# Reading a nanobody interface, one candidate at a time

A loop phenylalanine stands out at a largely helical site on the target, an MmcQ/YjbR family DNA-binding protein from the Terrabacteria group. The binder is a nanobody (VHH). All structures and effects on binding here are computed with a model, not measured.

Target sequence: MVTVEDVREVARRLPRTTEHLIHDRVKFRVGKIVYVAFSRDEETMGFAFPREEREALVASQPTVFHLPGATDLRFAWAQAWLATLDHRQMHELVTDAWRMVVPKRVSAAHVAALPDP

Starting nanobody: QLQLQESGPGLVKPSETLSLTCTVSGGSSDLRFGVWGWIRQPPGKGLEWIGHIFAGRGTTYNPSLENRVTISVDTSKNQFSLKLSSVTAADTAVYYCARLRLIGREIHHRGQGTLVTVSS

A model of the two together, with the target as the first chain:
């Protein structure tokens, strides 16, 4: 089981990340770009993820992952149930969502220092 | 630490099927999560992506190879495999299995590589 605080601990170490509370939803951004966001009830975590691969993600573990709601389907975005997400999956998903929204030179420098997934 | 190890025959006859297995162990070794792929390096050339499988279900292959390649997973043995059919001398290369990053197919962690020679 993953909590918002568990995710915050990972996100706060990622360069250029800022935390925001917008309409009672915790969000993590680089500049103006949100790469992780939580539902108001904190039951789900949304994260930046390639559109072409998210159906395979959901199919692999449908009790963990799901597609975003209709308003977000056009974006590179997927969602997870925090209750069933494990910490190693969370760490990799949050880090890779951040990689989608920072310049490659920033992510490459930082990722070289990270422990193995 | 995550460990990947390639295994399979180092010599394959032309027209036959090249078959390799990657055994995965250590941390973050659950094949039902992540991107797991095969990459090769022909002699004197750069790395060429062959294909990958996402979470045991979503396969994506290099278009130049897609009619000859199959990547599959055996979760009970924590292994994933490459089959490349109808090989020719052009398929001689060092073959690597790898865990790729979720974005961009960049190599995150790879095995030592195994040389496969296609020779009559």
């Amino acid at each position: 089981m993953v909590t918002v605080e568990d995710v915050r601990e990972v996100a706060r170490r990622l360069p250029r990340t800022t935390e925001h509370l917008i309409h009672d939803r915790v969000k993590f951004r680089v500049g103006k770009i949100v790469y992780v966001a939580f539902s108001r009830d904190e039951e789900t975590m949304g994260f930046a993820f390639p559109r072409e691969e998210r159906e395979a993600l959901v199919a692999s573990q449908p009790t963990v992952f799901h597609l975003p709601g209709a308003t977000d389907l056009r974006f590179a975005w997927a969602q997870a149930w925090l209750a069933t997400l494990d910490h190693r999956q969370m760490h990799e998903l949050v880090t890779d969502a951040w990689r989608m929204v920072v310049p490659k030179r920033v992510s490459a420098a930082h990722v070289a220092a990270l422990p193995d997934p | 630490q995550l460990q990947l190890q390639e295994s399979g025959p180092g010599l394959v006859k032309p027209s036959e099927t090249l078959s390799l297995t990657c055994t995965v162990s250590g941390g973050s070794s659950d094949l039902r999560f992540g991107v797991w792929g095969w990459i090769r390096q022909p002699p004197g050339k750069g790395l060429e992506w062959i294909g990958h499988i996402f979470a045991g279900r979503g396969t994506t292959y290099n278009p130049s190879l897609e009619n000859r390649v199959t990547i599959s997973v055996d979760t009970s043995k924590n292994q994933f495999s490459l089959k490349l059919s109808s090989v020719t001398a052009a398929d001689t290369a060092v073959y690597y299995c790898a865990r790729l990053r979720l974005i961009g197919r960049e190599i995150h962690h790879r095995g030592q590589g195994t040389l496969v020679t296609v020779s009559s």

Numbering runs sequentially along each chain and follows no antibody scheme. Substitutions are always in the binder, and each candidate is built on and compared with the template, the best design so far.

## Candidate 1

Problem: L102 in CDR3 rests against target E92, L93 and D96, with a backbone hydrogen bond to D96. What does L102H do?

Solution: The modelled interaction gets much weaker, and no reliable pose emerges. A polar ring is probably a poor replacement for leucine against target L93 and the carbon stems of the neighbouring acids.

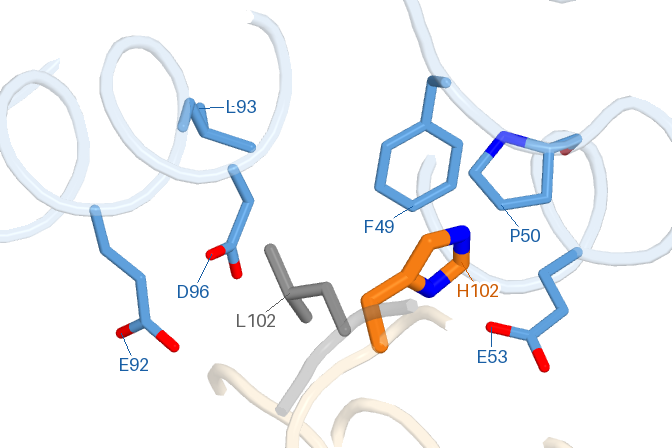
L102H overlaid on the template's pose, with the old side chain in gray, the new in orange and target residues including E92, L93 and D96 in blue. Throughout, dashed lines are the polar contacts of just the one model drawn; some don't hold up in repeat predictions, and the text doesn't count them.

## Candidate 2

Problem: H109 in CDR3 only grazes target D116. How does H109N fare?

Solution: It weakens the modelled interaction and leaves the binder's placement uncertain. So faint a contact does not explain the loss.

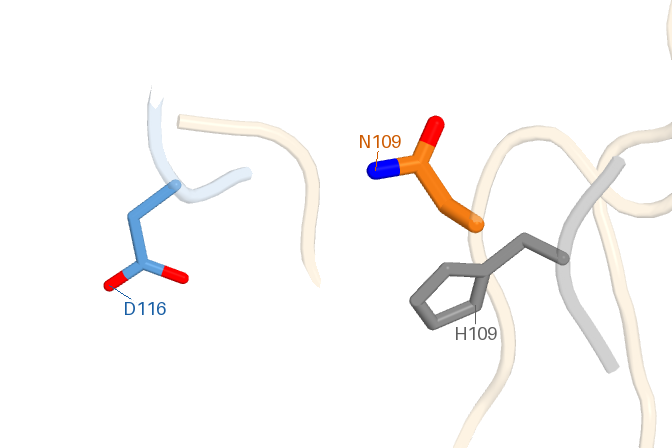
H109N beside target D116.

## Candidate 3

Problem: F33 in CDR1 lies against target L57, F65, Q89, E92 and L93. In CDR2, R57 touches target A59 and S60, while G58 has no lasting contact. What follows from F33M+R57P+G58N?

Solution: The modelled interaction weakens, with no dependable pose. Methionine may cover the hydrophobic patch less well, or proline may strain CDR2, but the effects cannot be separated.

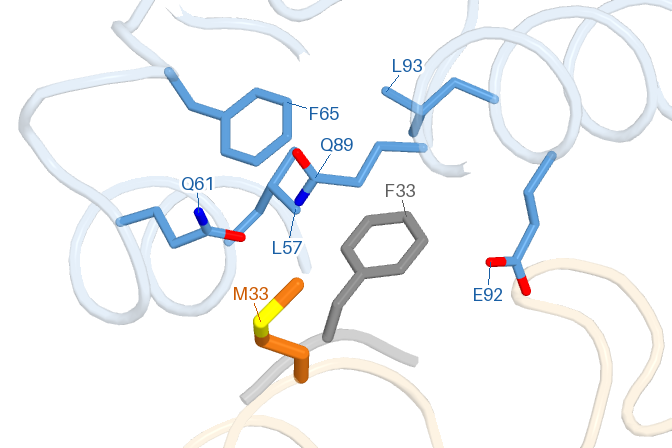
F33M among target L57, F65, Q89, E92 and L93.

## Candidate 4

Problem: F54 in CDR2 meets target F49, A56 and L57. In CDR3, R101 touches target R99 and V111, and I103 touches target P50, D96 and M100. What about F54W+R101W+I103L?

Solution: A weaker modelled interaction results, and the binder cannot be placed with confidence. The tryptophans may be too bulky, though no single substitution can be blamed.

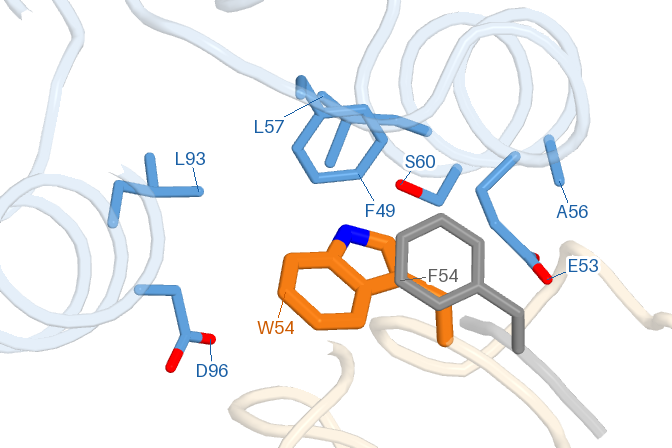
F54W near target F49, A56 and L57.

## Candidate 5

Problem: T60 in CDR2 has no stable contact with the target. Does T60K matter?

Solution: Yes, the modelled interaction gets stronger, and T60K enters the template. The lysine just reaches target E53, while binder R105 gains a salt bridge to that glutamate. Extra positive charge plausibly suits this acidic edge of the site.

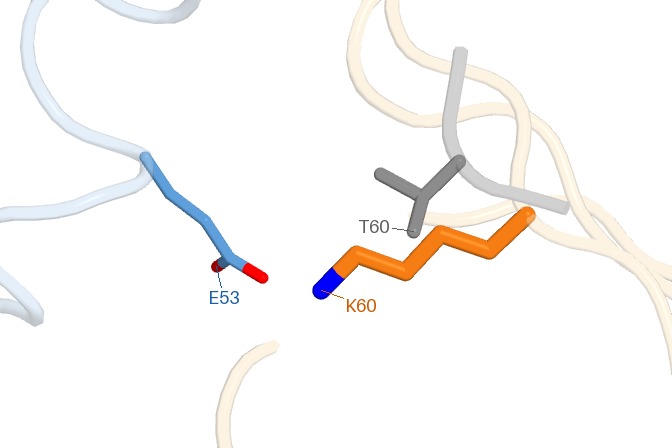
T60K beside target E53.

## Candidate 6

Problem: G58 in CDR2 still lacks a steady partner on the target. What does G58N do alone?

Solution: The modelled interaction is about unchanged, so the template stays. N58 hydrogen-bonds to target E53 and the backbone of target E52, but binder R105 loses its salt bridge to E53 and CDR3 packing shifts. Gains and losses may cancel.

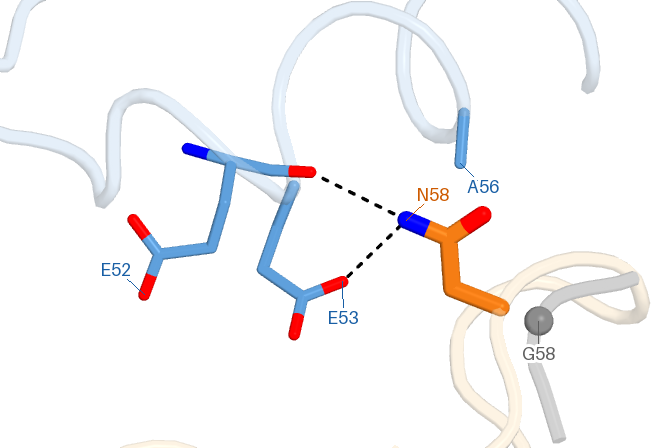
G58N with target E52, E53 and A56.

## Candidate 7

Problem: Binder F33 covers the patch around target L57, F65 and L93, binder L102 meets target E92 and D96, and binder H109 now has no regular contact. How does F33N+L102F+H109I compare?

Solution: The modelled interaction is far weaker, without a trustworthy pose. Asparagine may leave the hydrophobic patch uncovered, and phenylalanine may crowd position 102, but neither is tested alone.

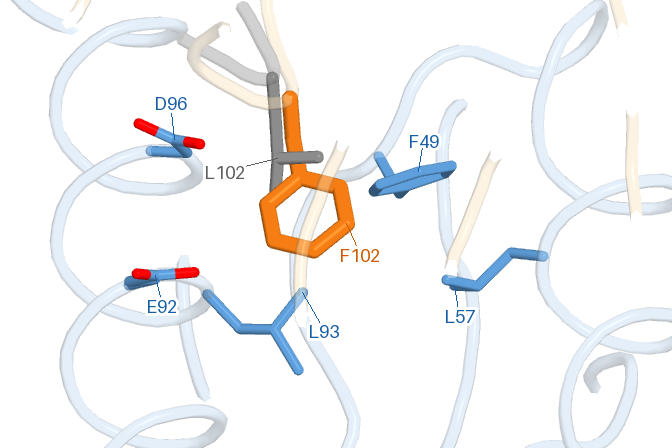
L102F among target F49, L57, E92, L93 and D96.

## Candidate 8

Problem: R32 in CDR1 makes a backbone hydrogen bond to target S60. What is the effect of R32L?

Solution: The modelled interaction strengthens, and R32L is carried forward. L32 makes backbone hydrogen bonds to target S60 and Q61, and binder I103 picks up contact with target R99. Backbone bonding needs no arginine, and leucine may help the loop settle.

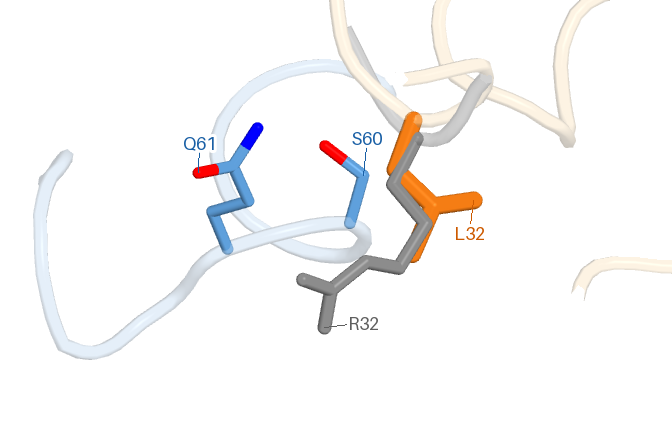
R32L beside target S60 and Q61.

## Candidate 9

Problem: The binder's own R99, in CDR3, forms a salt bridge with target E92. What happens with R99I?

Solution: This greatly weakens the modelled interaction. I99 holds no steady contact, although binder L102 gains contacts with target E92, L93 and D96. The lost charge pair appears to be worth much more than those gains.

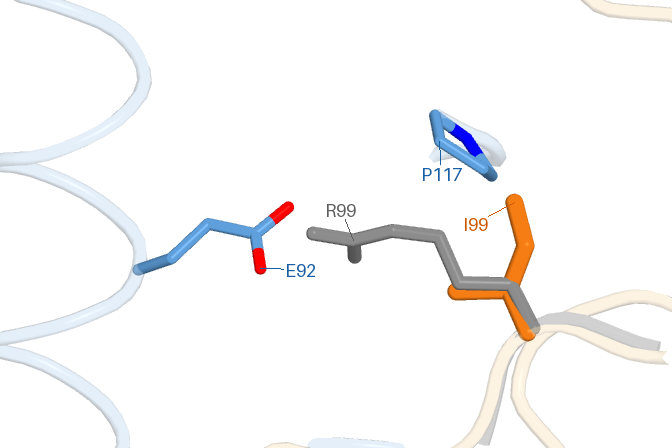
Binder R99I with target E92 and P117.

## Candidate 10

Problem: In CDR1, D30 brushes target Q61 and V35 has no consistent contact. G58 in CDR2 now skims target A56. What does D30Y+V35S+G58N give?

Solution: It gives a stronger modelled interaction, and all three substitutions join the template. Y30 lies against target Q61, N58 again hydrogen-bonds to target E52 and E53, and S35 has no steady partner. Elsewhere, binder A55 settles against target A56 and binder L32 loses its bond to Q61, among other shifts. Tyrosine packing may contribute, since G58N alone is neutral on an earlier template, but the credit belongs to the set.

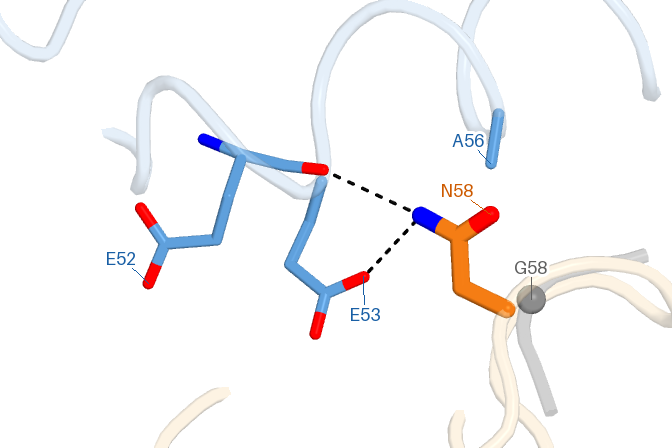
G58N near target E52, E53 and A56.

## Candidate 11

Problem: A55 in CDR2 sits against target A56. How does A55Y fare?

Solution: The modelled interaction becomes much weaker. Y55 reaches target F49, A56 and L57, but binder F54 loses those same contacts. The tyrosine seems to displace its neighbour, and new contacts from binder Y30 and L102 do not compensate.

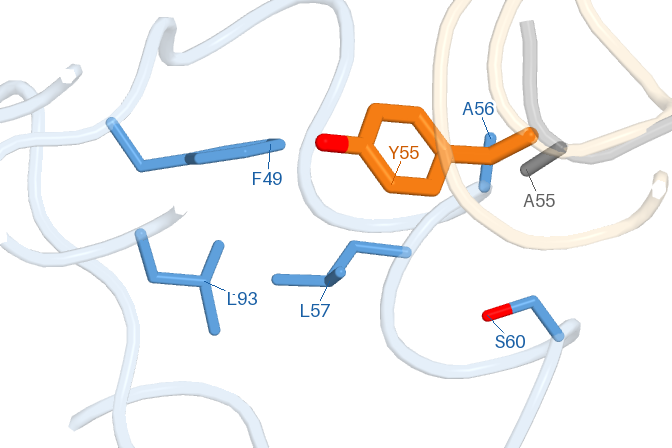
A55Y with target F49, A56 and L57.

## Candidate 12

Problem: R101 in CDR3 lies along target R99 and V111. What follows from R101L?

Solution: The modelled interaction holds roughly level, and the template keeps arginine. L101 touches the same target residues, while binder L2 and H109 gain contact with target P117. This suggests that the hydrocarbon part of arginine does the work here and its charge is dispensable.

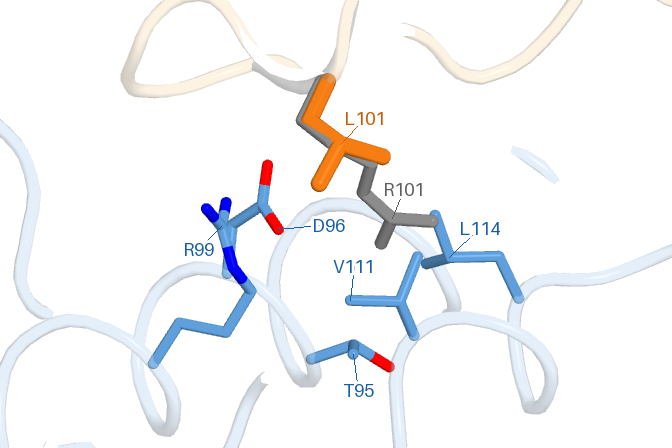
R101L near target D96, R99 and V111.

## Candidate 13

Problem: Binder A55 touches target A56 in the template. What does A55L do?

Solution: A far weaker modelled interaction follows. L55 contacts target A56 and L57 at the expense of binder F54, and binder L32 loses its backbone bond to target S60. Aromatic and aliphatic replacements both cost F54 its contacts, so size is the likely trouble.

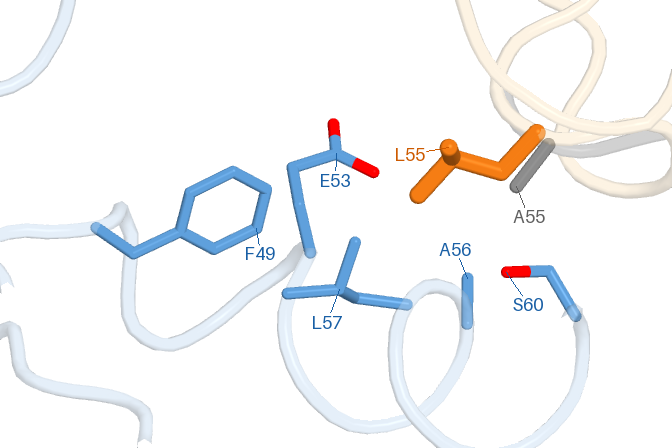
A55L near target A56, L57 and S60.

## Candidate 14

Problem: Binder R101 rests on target V111 and the like-charged target R99. What is the effect of R101E?

Solution: The modelled interaction gets weaker. E101 does form a salt bridge with target R99, but it no longer rests on V111. Binder L102 shifts toward target F49 and loses its packing on target E92 and L93 and its backbone bond to D96. The new charge pair apparently cannot repay the disturbed packing.

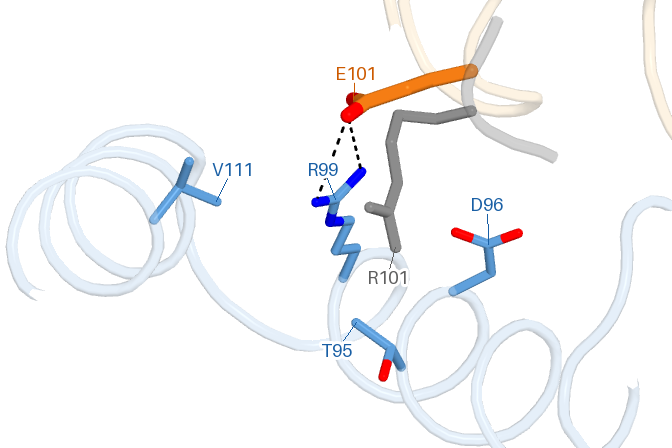
R101E with target D96, R99 and V111.

## Candidate 15

Problem: Starting again from binder R101 against target R99 and V111, how does R101H compare?

Solution: Histidine weakens the modelled interaction. It keeps contact with target V111 but not target R99, and binder H108 comes away from target P117. A rigid polar ring may span this surface less well than the aliphatic stretches of arginine or leucine.

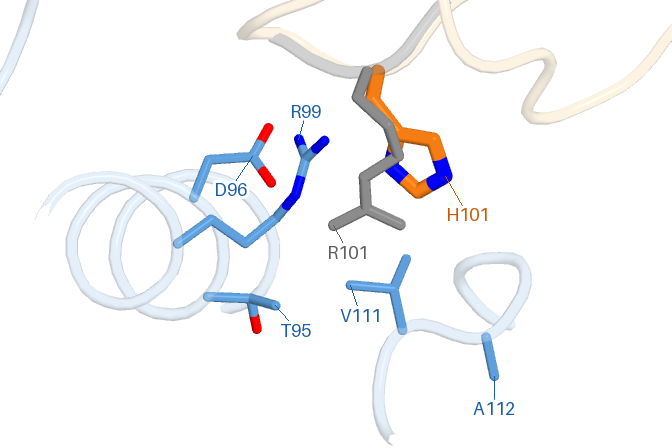
R101H beside target R99, V111 and A112.

## Candidate 16

Problem: L32 in CDR1 has a backbone hydrogen bond to target S60. What about L32H?

Solution: The modelled interaction comes out weaker. H32 keeps the bond and adds contact with target Q61, so the contacts do not explain the result. Leucine outranks both histidine and arginine here, perhaps because a nonpolar side chain suits the loop itself.

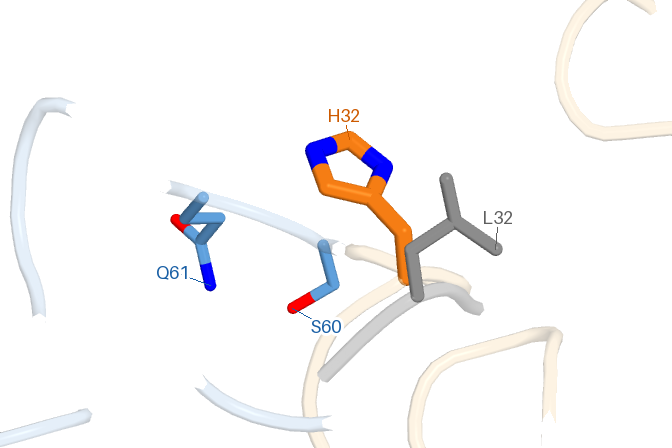
L32H with target S60 and Q61.

## Candidate 17

Problem: G27 in CDR1 grazes target R88, F54 in CDR2 covers target F49, E53, A56 and L57, and E106 in CDR3 forms a salt bridge with target R99. What does G27M+F54Y+E106I do?

Solution: The modelled interaction weakens sharply, and no convincing pose remains. Isoleucine cannot make the salt bridge, the tyrosine hydroxyl may be awkward to bury, and methionine may restrict CDR1. Any of these could contribute.

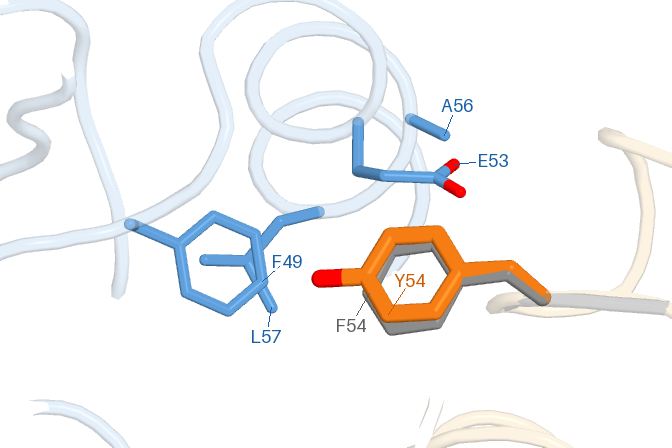
F54Y overlaid on the template's pose, with target F49, E53, A56 and L57.

## What this target wants

The best design is candidate 10, which carries D30Y+R32L+V35S+G58N+T60K relative to the start. Its modelled interaction is much stronger than the starting nanobody's, and its interface is predicted with confidence.

Final sequence: QLQLQESGPGLVKPSETLSLTCTVSGGSSYLLFGSWGWIRQPPGKGLEWIGHIFAGRNTKYNPSLENRVTISVDTSKNQFSLKLSSVTAADTAVYYCARLRLIGREIHHRGQGTLVTVSS

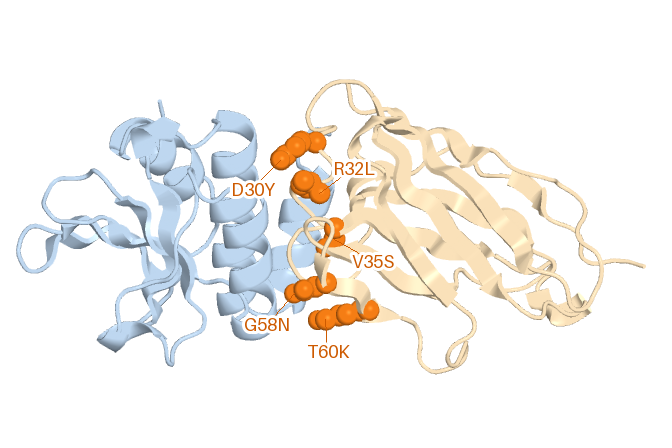
The final complex, with the target in pale blue, the binder in pale orange and side chains that differ from the start as orange spheres.

The predictions favor a hydrophobic centre. Binder F33 covers target L57, F65 and L93, and binder F54 covers target F49, A56 and L57. From CDR3, L102 meets target L93 and D96, while I103 meets target P50 and M100. Of these binder positions, only 102 is tested alone, so the case for the others rests on contacts and combined substitutions.

Around that centre, they favor complementary charges: binder R99 with target E92, binder K60 with target E53 and, on less direct evidence, binder E106 with target R99. Leucine is the preferred residue among those tried at binder position 32, and position 101 accepts arginine or leucine. Binder Y30, S35 and N58 are supported as a group.

The predictions disfavor bulk at binder position 55, histidine at 32, 101 or 102, glutamate at 101, asparagine at 109 and loss of the salt bridge from binder R99. An added contact is not expected to help when it displaces packing that a neighbour already provides.